The target is a peptidyl-prolyl cis-trans isomerase from the Patescibacteria group.

Target sequence: MEAITDGQFDELKSEPIIPSSLGIEILVPGSGEAVKIGDRVKVNYSGSFLDGEEFDSNWNKGNPFIFPGGAGYVIKGWDFGLIGMRVGEKRKLTVPPELGYGVTGTPGGLIPPNATLVFEVELLGINNQ

Starting minibinder sequence: MKVRSRVERVGNIYSFQVRVERDEEEEDEEEDFEVLYELAKEAIREEIEKLADVLSDEDLIRLYNSLEEPGNIKIMGSGGGRVNFILQVRVQ

Folding the sequences together gives this model.
Amino acid sequence: MEAITDGQFDELKSEPIIPSSLGIEILVPGSGEAVKIGDRVKVNYSGSFLDGEEFDSNWNKGNPFIFPGGAGYVIKGWDFGLIGMRVGEKRKLTVPPELGYGVTGTPGGLIPPNATLVFEVELLGINNQ
Amino acid sequence: MKVRSRVERVGNIYSFQVRVERDEEEEDEEEDFEVLYELAKEAIREEIEKLADVLSDEDLIRLYNSLEEPGNIKIMGSGGGRVNFILQVRVQ
């Protein structure tokens, strides 16, 4: 089945191409199974601008964020940046605007247009693990 | 669960934001992403319905199609027992 053309069979493709503009740094390694596309992931995170001003965090709040990873429910920087994480791993993601909220930003202006965002993300579990 | 929504238009872009917040009494329950997502989707649908009298049929169809397309609703943040969902749609 490797002779399947890109146009019709991209839906069967199992490994995404990570954009080179996405900054990924592993701060703490993890272990066990790696996150795959569609896995339900449980994370703690903080998000800040390049100057260090924090705009959001669930750190130390007891309510981890749970969602299907790599499935388009979060900004592209997270969809790409969380794949391959293992439980216990912490990553620093530097997300350029095209992988974040783009030229629009968010309603109310919390994330301004063309913002580069820095996240620290800790993987707490995979698929109710 | 408390659900709050708002809509904003800048130029030709409609931005829908929905905040889904867990009641304090439910603090220790693990949230089910699919439940929160569907609550947000329904709230956005209600906001679109409010626009039915002021948008063309073409623009309304564009909003509804975008709402139903998997992956168009994004999560903006999650903290303190709350999740923020955003849908942004360019219209004519």

All structures and binding outcomes here come from computed models of the complex, not from measurements.

## Variant 1: Glu31Met

The starting design is the first baseline. Its Glu31, in helix 1, only grazes target Ile66. Would Glu31Met be preferred over the baseline for engaging the target?

No; neither is predicted to bind better. The methionine finds no lasting partner, and binder Gln17 loses its packing against target Pro107. Position 31 seems too peripheral for a hydrophobic side chain to help, and the baseline stays.

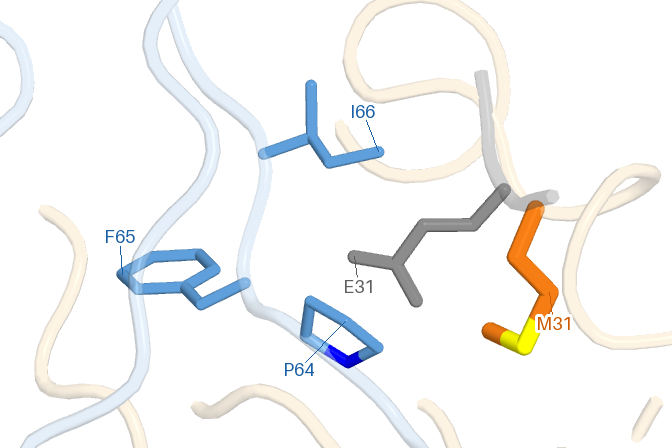
Glu31Met, with the old side chain in gray and the new one in orange, beside target Pro64, Phe65 and Ile66 in blue. These views use one predicted model apiece and draw its polar contacts as dashes; some don't hold up in repeat predictions, and the text doesn't count them.

## Variant 2: Tyr37Lys

Tyr37, in the binder's helix 1, rests against target Tyr73. Does Tyr37Lys cost anything in binding?

Yes, predicted binding falls, and the mutation is dropped. The binder cannot be placed reliably, so there are no new contacts to read. A flexible, charged lysine is probably a poor substitute for a ring that covers an aromatic neighbor.

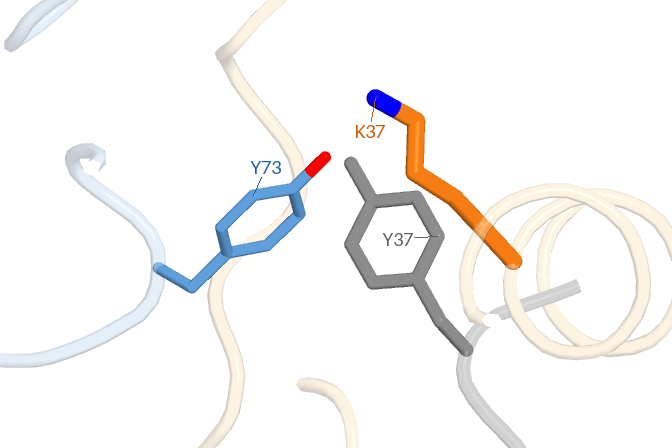
The binder's Tyr37Lys mutation beside target Tyr73.

## Variant 3: Lys74Met + Ser78Pro + Gly81Tyr

In binder strand 3, Lys74 hydrogen-bonds to the backbone of target Gly72, while Ser78 lies against target Phe65 and bonds through its own backbone to target Tyr45 and Asp56. Binder Gly81, in a loop, brushes target Asn63. Would Lys74Met + Ser78Pro + Gly81Tyr make a stronger or weaker binder?

Weaker, by prediction, so the baseline stands. The modelled complex is too uncertain to show contacts. Proline is a plausible culprit because it lacks a backbone NH and fits poorly in strands, but its effect cannot be separated from the others.

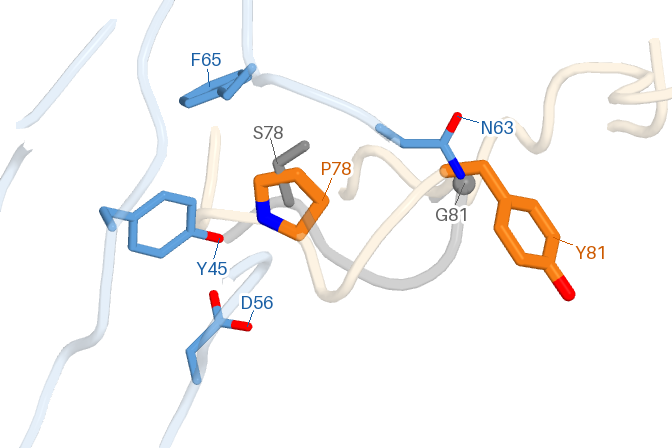
Ser78Pro and Gly81Tyr with target Tyr45, Asp56, Asn63 and Phe65.

## Variant 4: Glu8Lys + Phe33Leu

Binder Glu8, in strand 1, hydrogen-bonds to the backbone of target Gly108. Binder Phe33, in helix 1, nestles among target Ile66, Phe67, Pro68 and Tyr73. Would Glu8Lys + Phe33Leu be preferred over the baseline?

No, the baseline is predicted to bind better and is kept. No dependable arrangement of the complex emerges. Leucine may fill the hydrophobic patch less fully than a flat ring does, although the charge reversal at position 8 could also be responsible.

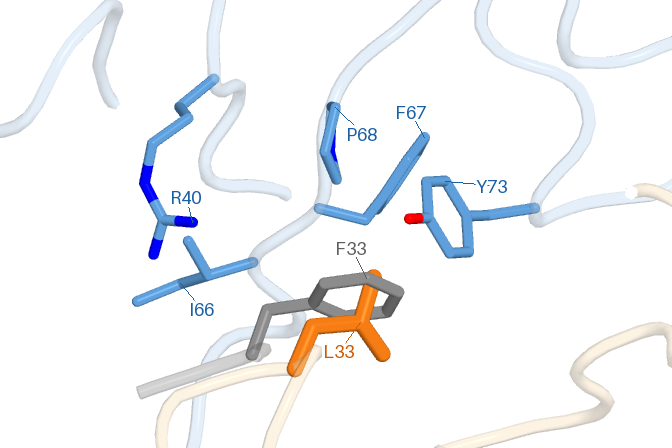
Phe33Leu with target Arg40, Ile66, Phe67, Pro68 and Tyr73.

## Variant 5: Asp32Ser + Gly81Asn

Asp32, in the binder's helix 1, forms a salt bridge with target Arg40, and the binder's loop residue Gly81 just reaches target Asn63. Does Asp32Ser + Gly81Asn cost any binding?

No cost; predicted binding holds, though without a gain the baseline stays. Neither new residue keeps a steady contact. Also gone are the contacts of binder Arg22, Glu30 and Ser78 with target Asn63, Ile66 and Asp56, respectively. The salt bridge looks dispensable, perhaps because binder Glu34 also pairs with target Arg40.

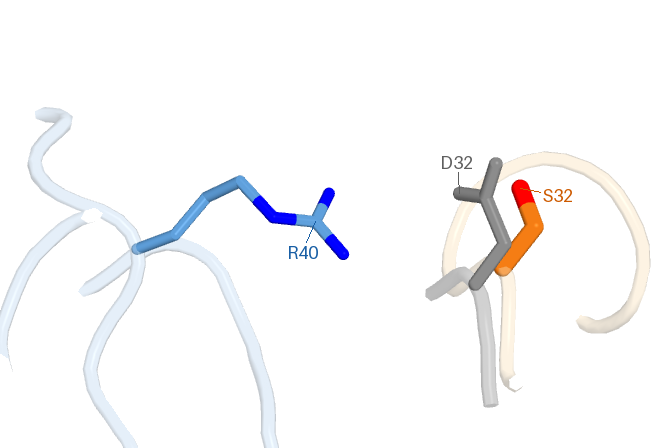
Asp32Ser beside target Arg40.

## Variant 6: Arg6Met + Glu31Met + Tyr37Met

Binder Arg6, in strand 1, skims target Pro107 and Gly108. On the binder's helix 1, Glu31 grazes target Ile66 and Tyr37 leans on target Tyr73. Would you call Arg6Met + Glu31Met + Tyr37Met a stronger or weaker binder?

Neither; it is computed to be comparable, and is not adopted. Met37 still covers target Tyr73. The backbone of binder Gly79 gains a hydrogen bond to target Asp56, while binder Ser78 slips off target Phe65. Set beside the lysine result, this suggests that position 37 needs nonpolar packing more than a ring as such.

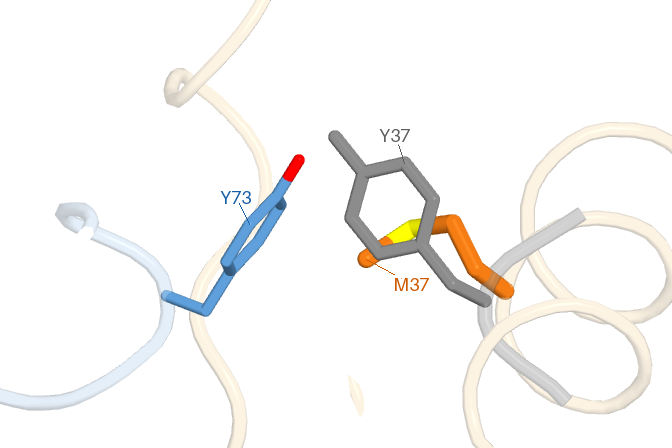
Tyr37Met next to target Tyr73.

## Variant 7: Glu42Asp + Met76Phe

Binder Glu42, in helix 1, has no regular partner on the target. Binder Met76, in strand 3, lies against target Tyr101, Thr106 and Leu110, and its backbone hydrogen-bonds to that tyrosine. Would Glu42Asp + Met76Phe engage the target better than the baseline?

No; the predictions are about level, and the baseline remains. Phe76 retains only the packing against target Tyr101. Binder Glu8 now touches target Pro107, and binder Asp32 loses its salt bridge to target Arg40. Position 76 apparently tolerates another large hydrophobic group without profiting from it.

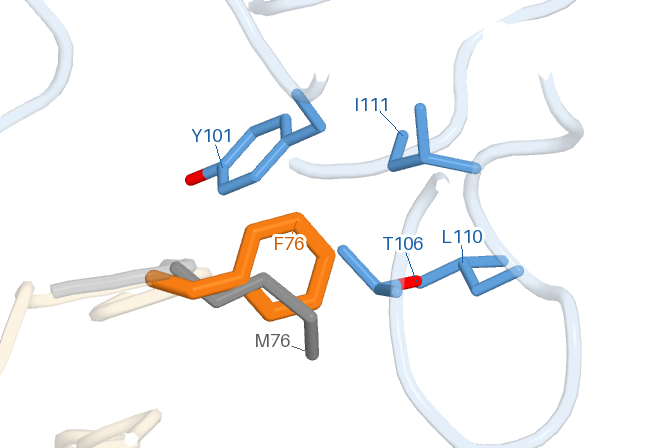
Met76Phe with target Tyr101, Thr106, Leu110 and Ile111.

## Variant 8: Glu27Lys + Glu31Ile

The binder's Glu27, in a loop, and Glu31, in helix 1, make only glancing contact with target Asn63 and Ile66, respectively. Is there a binding cost to Glu27Lys + Glu31Ile?

None is predicted, nor any gain, so the baseline is unchanged. Lys27 still skims target Asn63, and Ile31 has no stable contact. Binder Ser78 gains a hydrogen bond to target Tyr45 but loses its backbone bond to target Asp56, and binder Met76 stops packing against target Tyr101. Tolerance of a reversed charge suggests that position 27 contributes little.

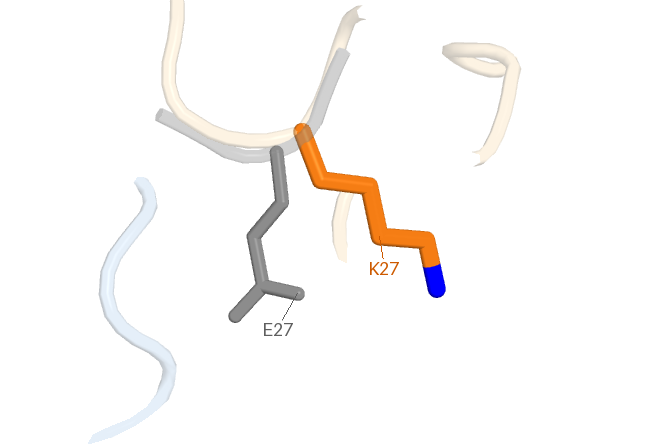
Glu27Lys on the binder, with no target residue near enough to be drawn.

## Variant 9: Glu30Tyr + Phe33Tyr + Glu34Ser

These positions all lie in the binder's helix 1. Glu30 forms a salt bridge with target Lys42 and touches target Ile66, Phe33 sits among target Ile66, Phe67, Pro68 and Tyr73, and Glu34 pairs with target Arg40. Would Glu30Tyr + Phe33Tyr + Glu34Ser give a stronger or weaker binder?

Weaker, according to the prediction, and it is set aside. Its position on the target is uncertain. Removing the acids presumably leaves the target's positive patch less well matched, and the hydroxyl added at position 33 may be awkward to bury. Either could explain the loss.

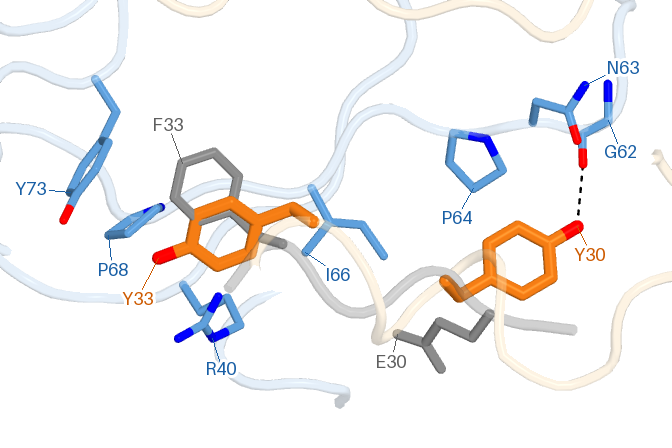
Phe33Tyr and Glu30Tyr with target residues including Arg40, Ile66, Pro68 and Tyr73.

## Variant 10: Gly79Ser

Gly79, in binder strand 3, lies at the fringe of target Tyr45, Ser57, Asn58 and Lys61. Would Gly79Ser be preferred over the baseline?

No; neither is expected to bind better, so glycine stays. The serine hydrogen-bonds to target Lys61 and to the backbone of target Ser57, and binder Glu8 gains packing against target Pro107. The new hydrogen bonds may simply replace bonds to water, which would leave little net benefit.

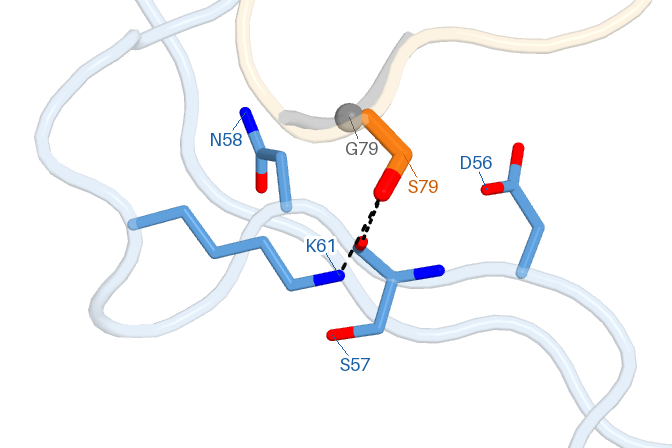
Gly79Ser with target Asp56, Ser57, Asn58 and Lys61.

## Variant 11: Glu8Phe + Gln17Gly

Binder Glu8, in strand 1, bonds to the backbone of target Gly108, and binder Gln17, in strand 2, rests on target Pro107. Does Glu8Phe + Gln17Gly cost anything?

Yes, binding is predicted to suffer, and the pair is discarded. The model gives no trustworthy placement. Phenylalanine cannot make glutamate's side-chain hydrogen bond, while glycine removes packing surface and tends to destabilize strands, so either might loosen the hold on this target loop.

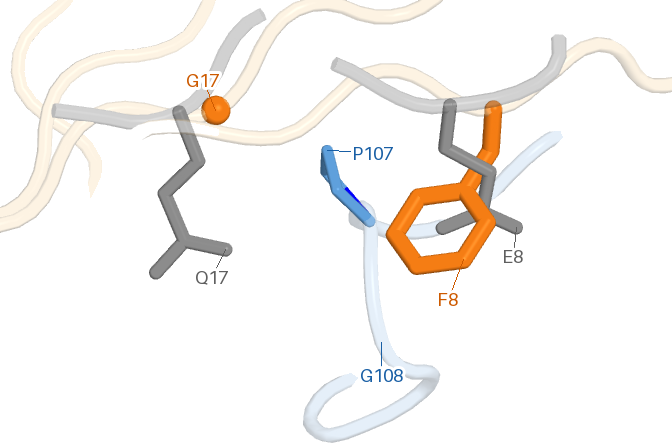
Glu8Phe and Gln17Gly beside target Pro107 and Gly108.

## Variant 12: Ile75Val

Ile75, in binder strand 3, presses against target Phe65 and Val74. Its backbone hydrogen-bonds to target Tyr101 and to the backbone of target Tyr73. If Ile75Val were made, would the binder be stronger or weaker?

Stronger, by prediction, and this becomes the baseline. Valine preserves all those contacts. Binder Glu8 and Phe33 gain packing against target Pro107 and Phe65, respectively, while binder Arg22 loses its bond to target Asn63 and binder Met76 its packing on target Tyr101. Valine keeps the branched shape that suits a strand, and being one carbon smaller may let the neighboring surfaces settle closer.

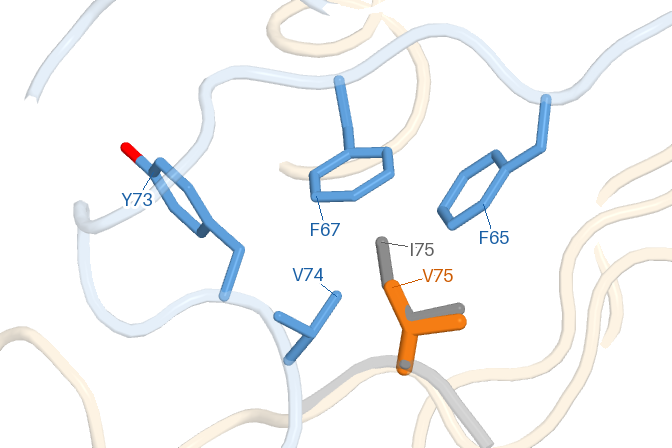
Ile75Val with target Phe65, Phe67, Tyr73 and Val74.

## Variant 13: Glu27Leu

In the new baseline, the binder's loop residue Glu27 has no persistent contact with the target. Would Glu27Leu be the preferred design?

No; the two are modelled as binding about equally, and the baseline is retained. Leu27 hydrogen-bonds to target Asn63 through its backbone. The hydrophobic side chain itself finds nothing to pack against, which may be why it brings no advantage.

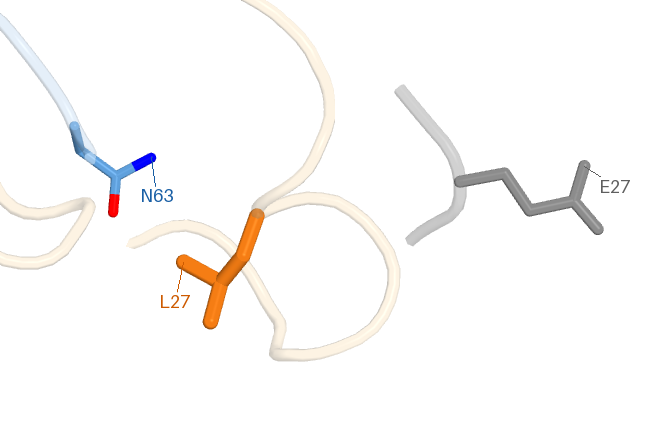
Glu27Leu near target Asn63, with the old binder superimposed on the new pose.

## Variant 14: Glu27Leu + Ser78Ala + Gly79Ser

Binder Glu27 remains unengaged in its loop. In binder strand 3, Ser78 touches target Phe65 and bonds through its backbone to target Tyr45, while Gly79 lightly contacts target Tyr45, Asp56, Ser57 and Asn58. Does Glu27Leu + Ser78Ala + Gly79Ser cost any binding?

No, it gains predicted binding, and all three mutations enter the baseline. Leu27 has no steady partner, Ala78 keeps the serine's contacts, and Ser79 packs against target Asn58. Alanine's methyl group may suit the ring of target Phe65 better than a polar side chain. Glu27Leu and Gly79Ser are each neutral alone, the latter on the earlier baseline, but Ser78Ala is not isolated, so the gain could depend on the combination.

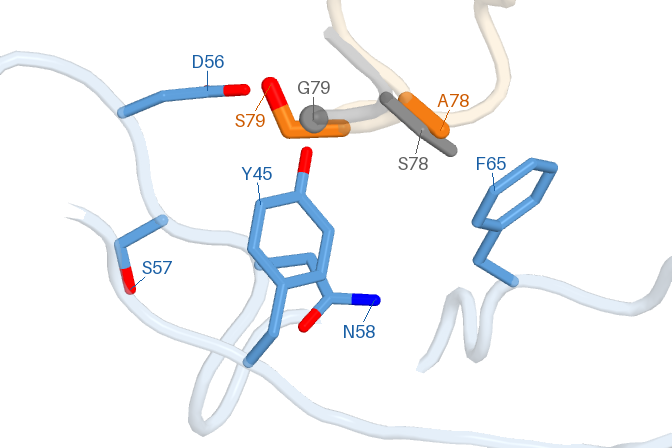
Ser78Ala and Gly79Ser with target Tyr45, Asp56, Ser57, Asn58 and Phe65.

## Variant 15: Ile86Val

Ile86, in binder strand 4, lies against target Thr106 and Pro107. Would Ile86Val strengthen or weaken binding?

Neither; predicted binding is comparable to before, and isoleucine stays. Valine keeps the contact with target Pro107 but no longer reaches target Thr106. That lost contact seems to matter little by itself.

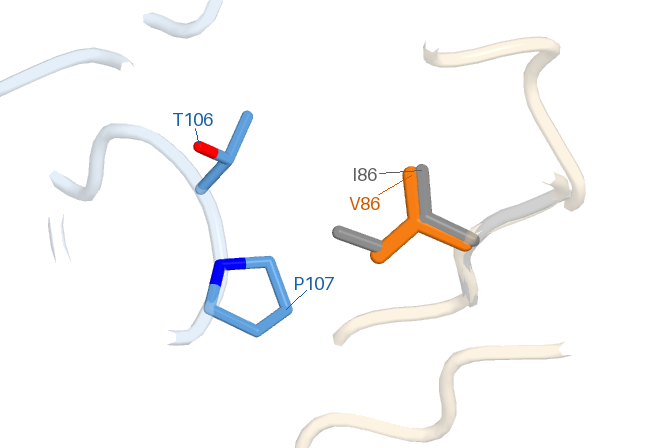
Ile86Val beside target Thr106 and Pro107.

## Variant 16: Val75Trp

Val75, in binder strand 3, sits against target Phe65 and Val74, with backbone hydrogen bonds to target Tyr73 and Tyr101. Would Val75Trp be preferred over the baseline?

No, the baseline is predicted to bind far better and is kept. The tryptophan touches target Tyr45 and Trp78 as well as Phe65 and Val74, and it keeps the backbone bond to target Tyr73 but not to Tyr101. Binder Ala78 and Ser79 trade their packing on target Phe65 and Asn58 for hydrogen bonds to target Asp56 and Lys61. The bulky ring probably pushes the strand out of its preferred seat, so touching more residues need not mean fitting better.

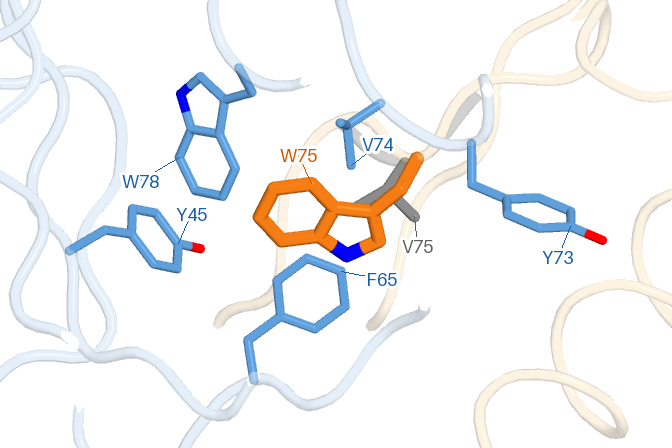
Val75Trp with target Tyr45, Phe65, Tyr73, Val74 and Trp78.

## Variant 17: Gly77Ser + Ile86Leu

Binder Gly77, in strand 3, grazes target Tyr45 and Asp56, and binder Ile86, in strand 4, rests on target Thr106 and Pro107. Does Gly77Ser + Ile86Leu cost anything in binding?

No, predicted binding improves, and both mutations are carried forward. Ser77 still only grazes the same residues, whereas Leu86 keeps isoleucine's partners and also reaches target Tyr101. Binder Val75 loses its packing on target Val74 and its backbone bond to target Tyr101. Leucine branches farther from the backbone, which may extend its useful reach, and serine may steady the strand. Neither can be credited alone.

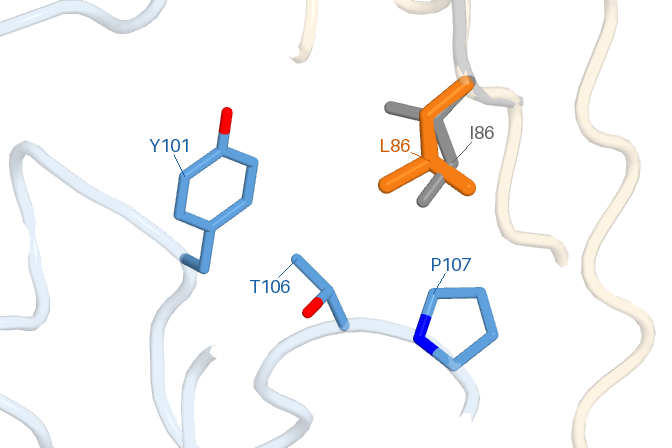
Ile86Leu with target Tyr101, Thr106 and Pro107.

## The resulting design

Variant 17 is the best design overall and is predicted to bind far better than the start, with a confidently modelled interface. It carries Glu27Leu + Ile75Val + Gly77Ser + Ser78Ala + Gly79Ser + Ile86Leu.

Final sequence: MKVRSRVERVGNIYSFQVRVERDEEELDEEEDFEVLYELAKEAIREEIEKLADVLSDEDLIRLYNSLEEPGNIKVMSASGGRVNFLLQVRVQ

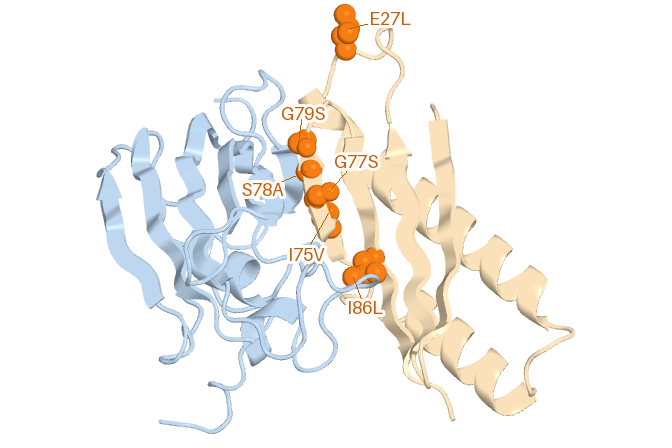
The whole final complex, with the target in pale blue, the binder in pale orange and side chains that differ from the start as orange spheres.

## What this target wants from a binder

The predictions favor a closely fitted strand 3. Binder Lys74 bonds to the backbone of target Gly72 and Val74, and position 75 pairs with the backbone of target Tyr73 while packing on target Phe65. Compact valine is preferred there to isoleucine, and strongly to tryptophan. Small residues suit positions 77 to 79, where serine, alanine and serine are favored within combinations.

Along helix 1, the favored designs keep Phe33 against target Phe65, Phe67, Pro68 and Tyr73, and a residue able to cover target Tyr73 at position 37, either tyrosine or apparently methionine. They also keep the acidic Glu30 and Glu34 opposite target Lys42 and Arg40.

Facing target Tyr101 and the loop from Thr104 to Gly108, the models favor hydrophobic side chains at binder positions 76 and 86, with leucine at 86 in the best design. Binder Ile13, Ser15 and Gln17 add packing, and binder Gln88 bonds to the backbone of target Gly105.

The predictions argue against great bulk at binder position 75 and lysine at 37. From combined mutations only, they also caution against proline at 78, replacing Phe33, removing the acids at 30 and 34, or giving up Glu8 and Gln17. Binder positions 27, 31 and 32 appear tolerant, with little predicted gain from changing them.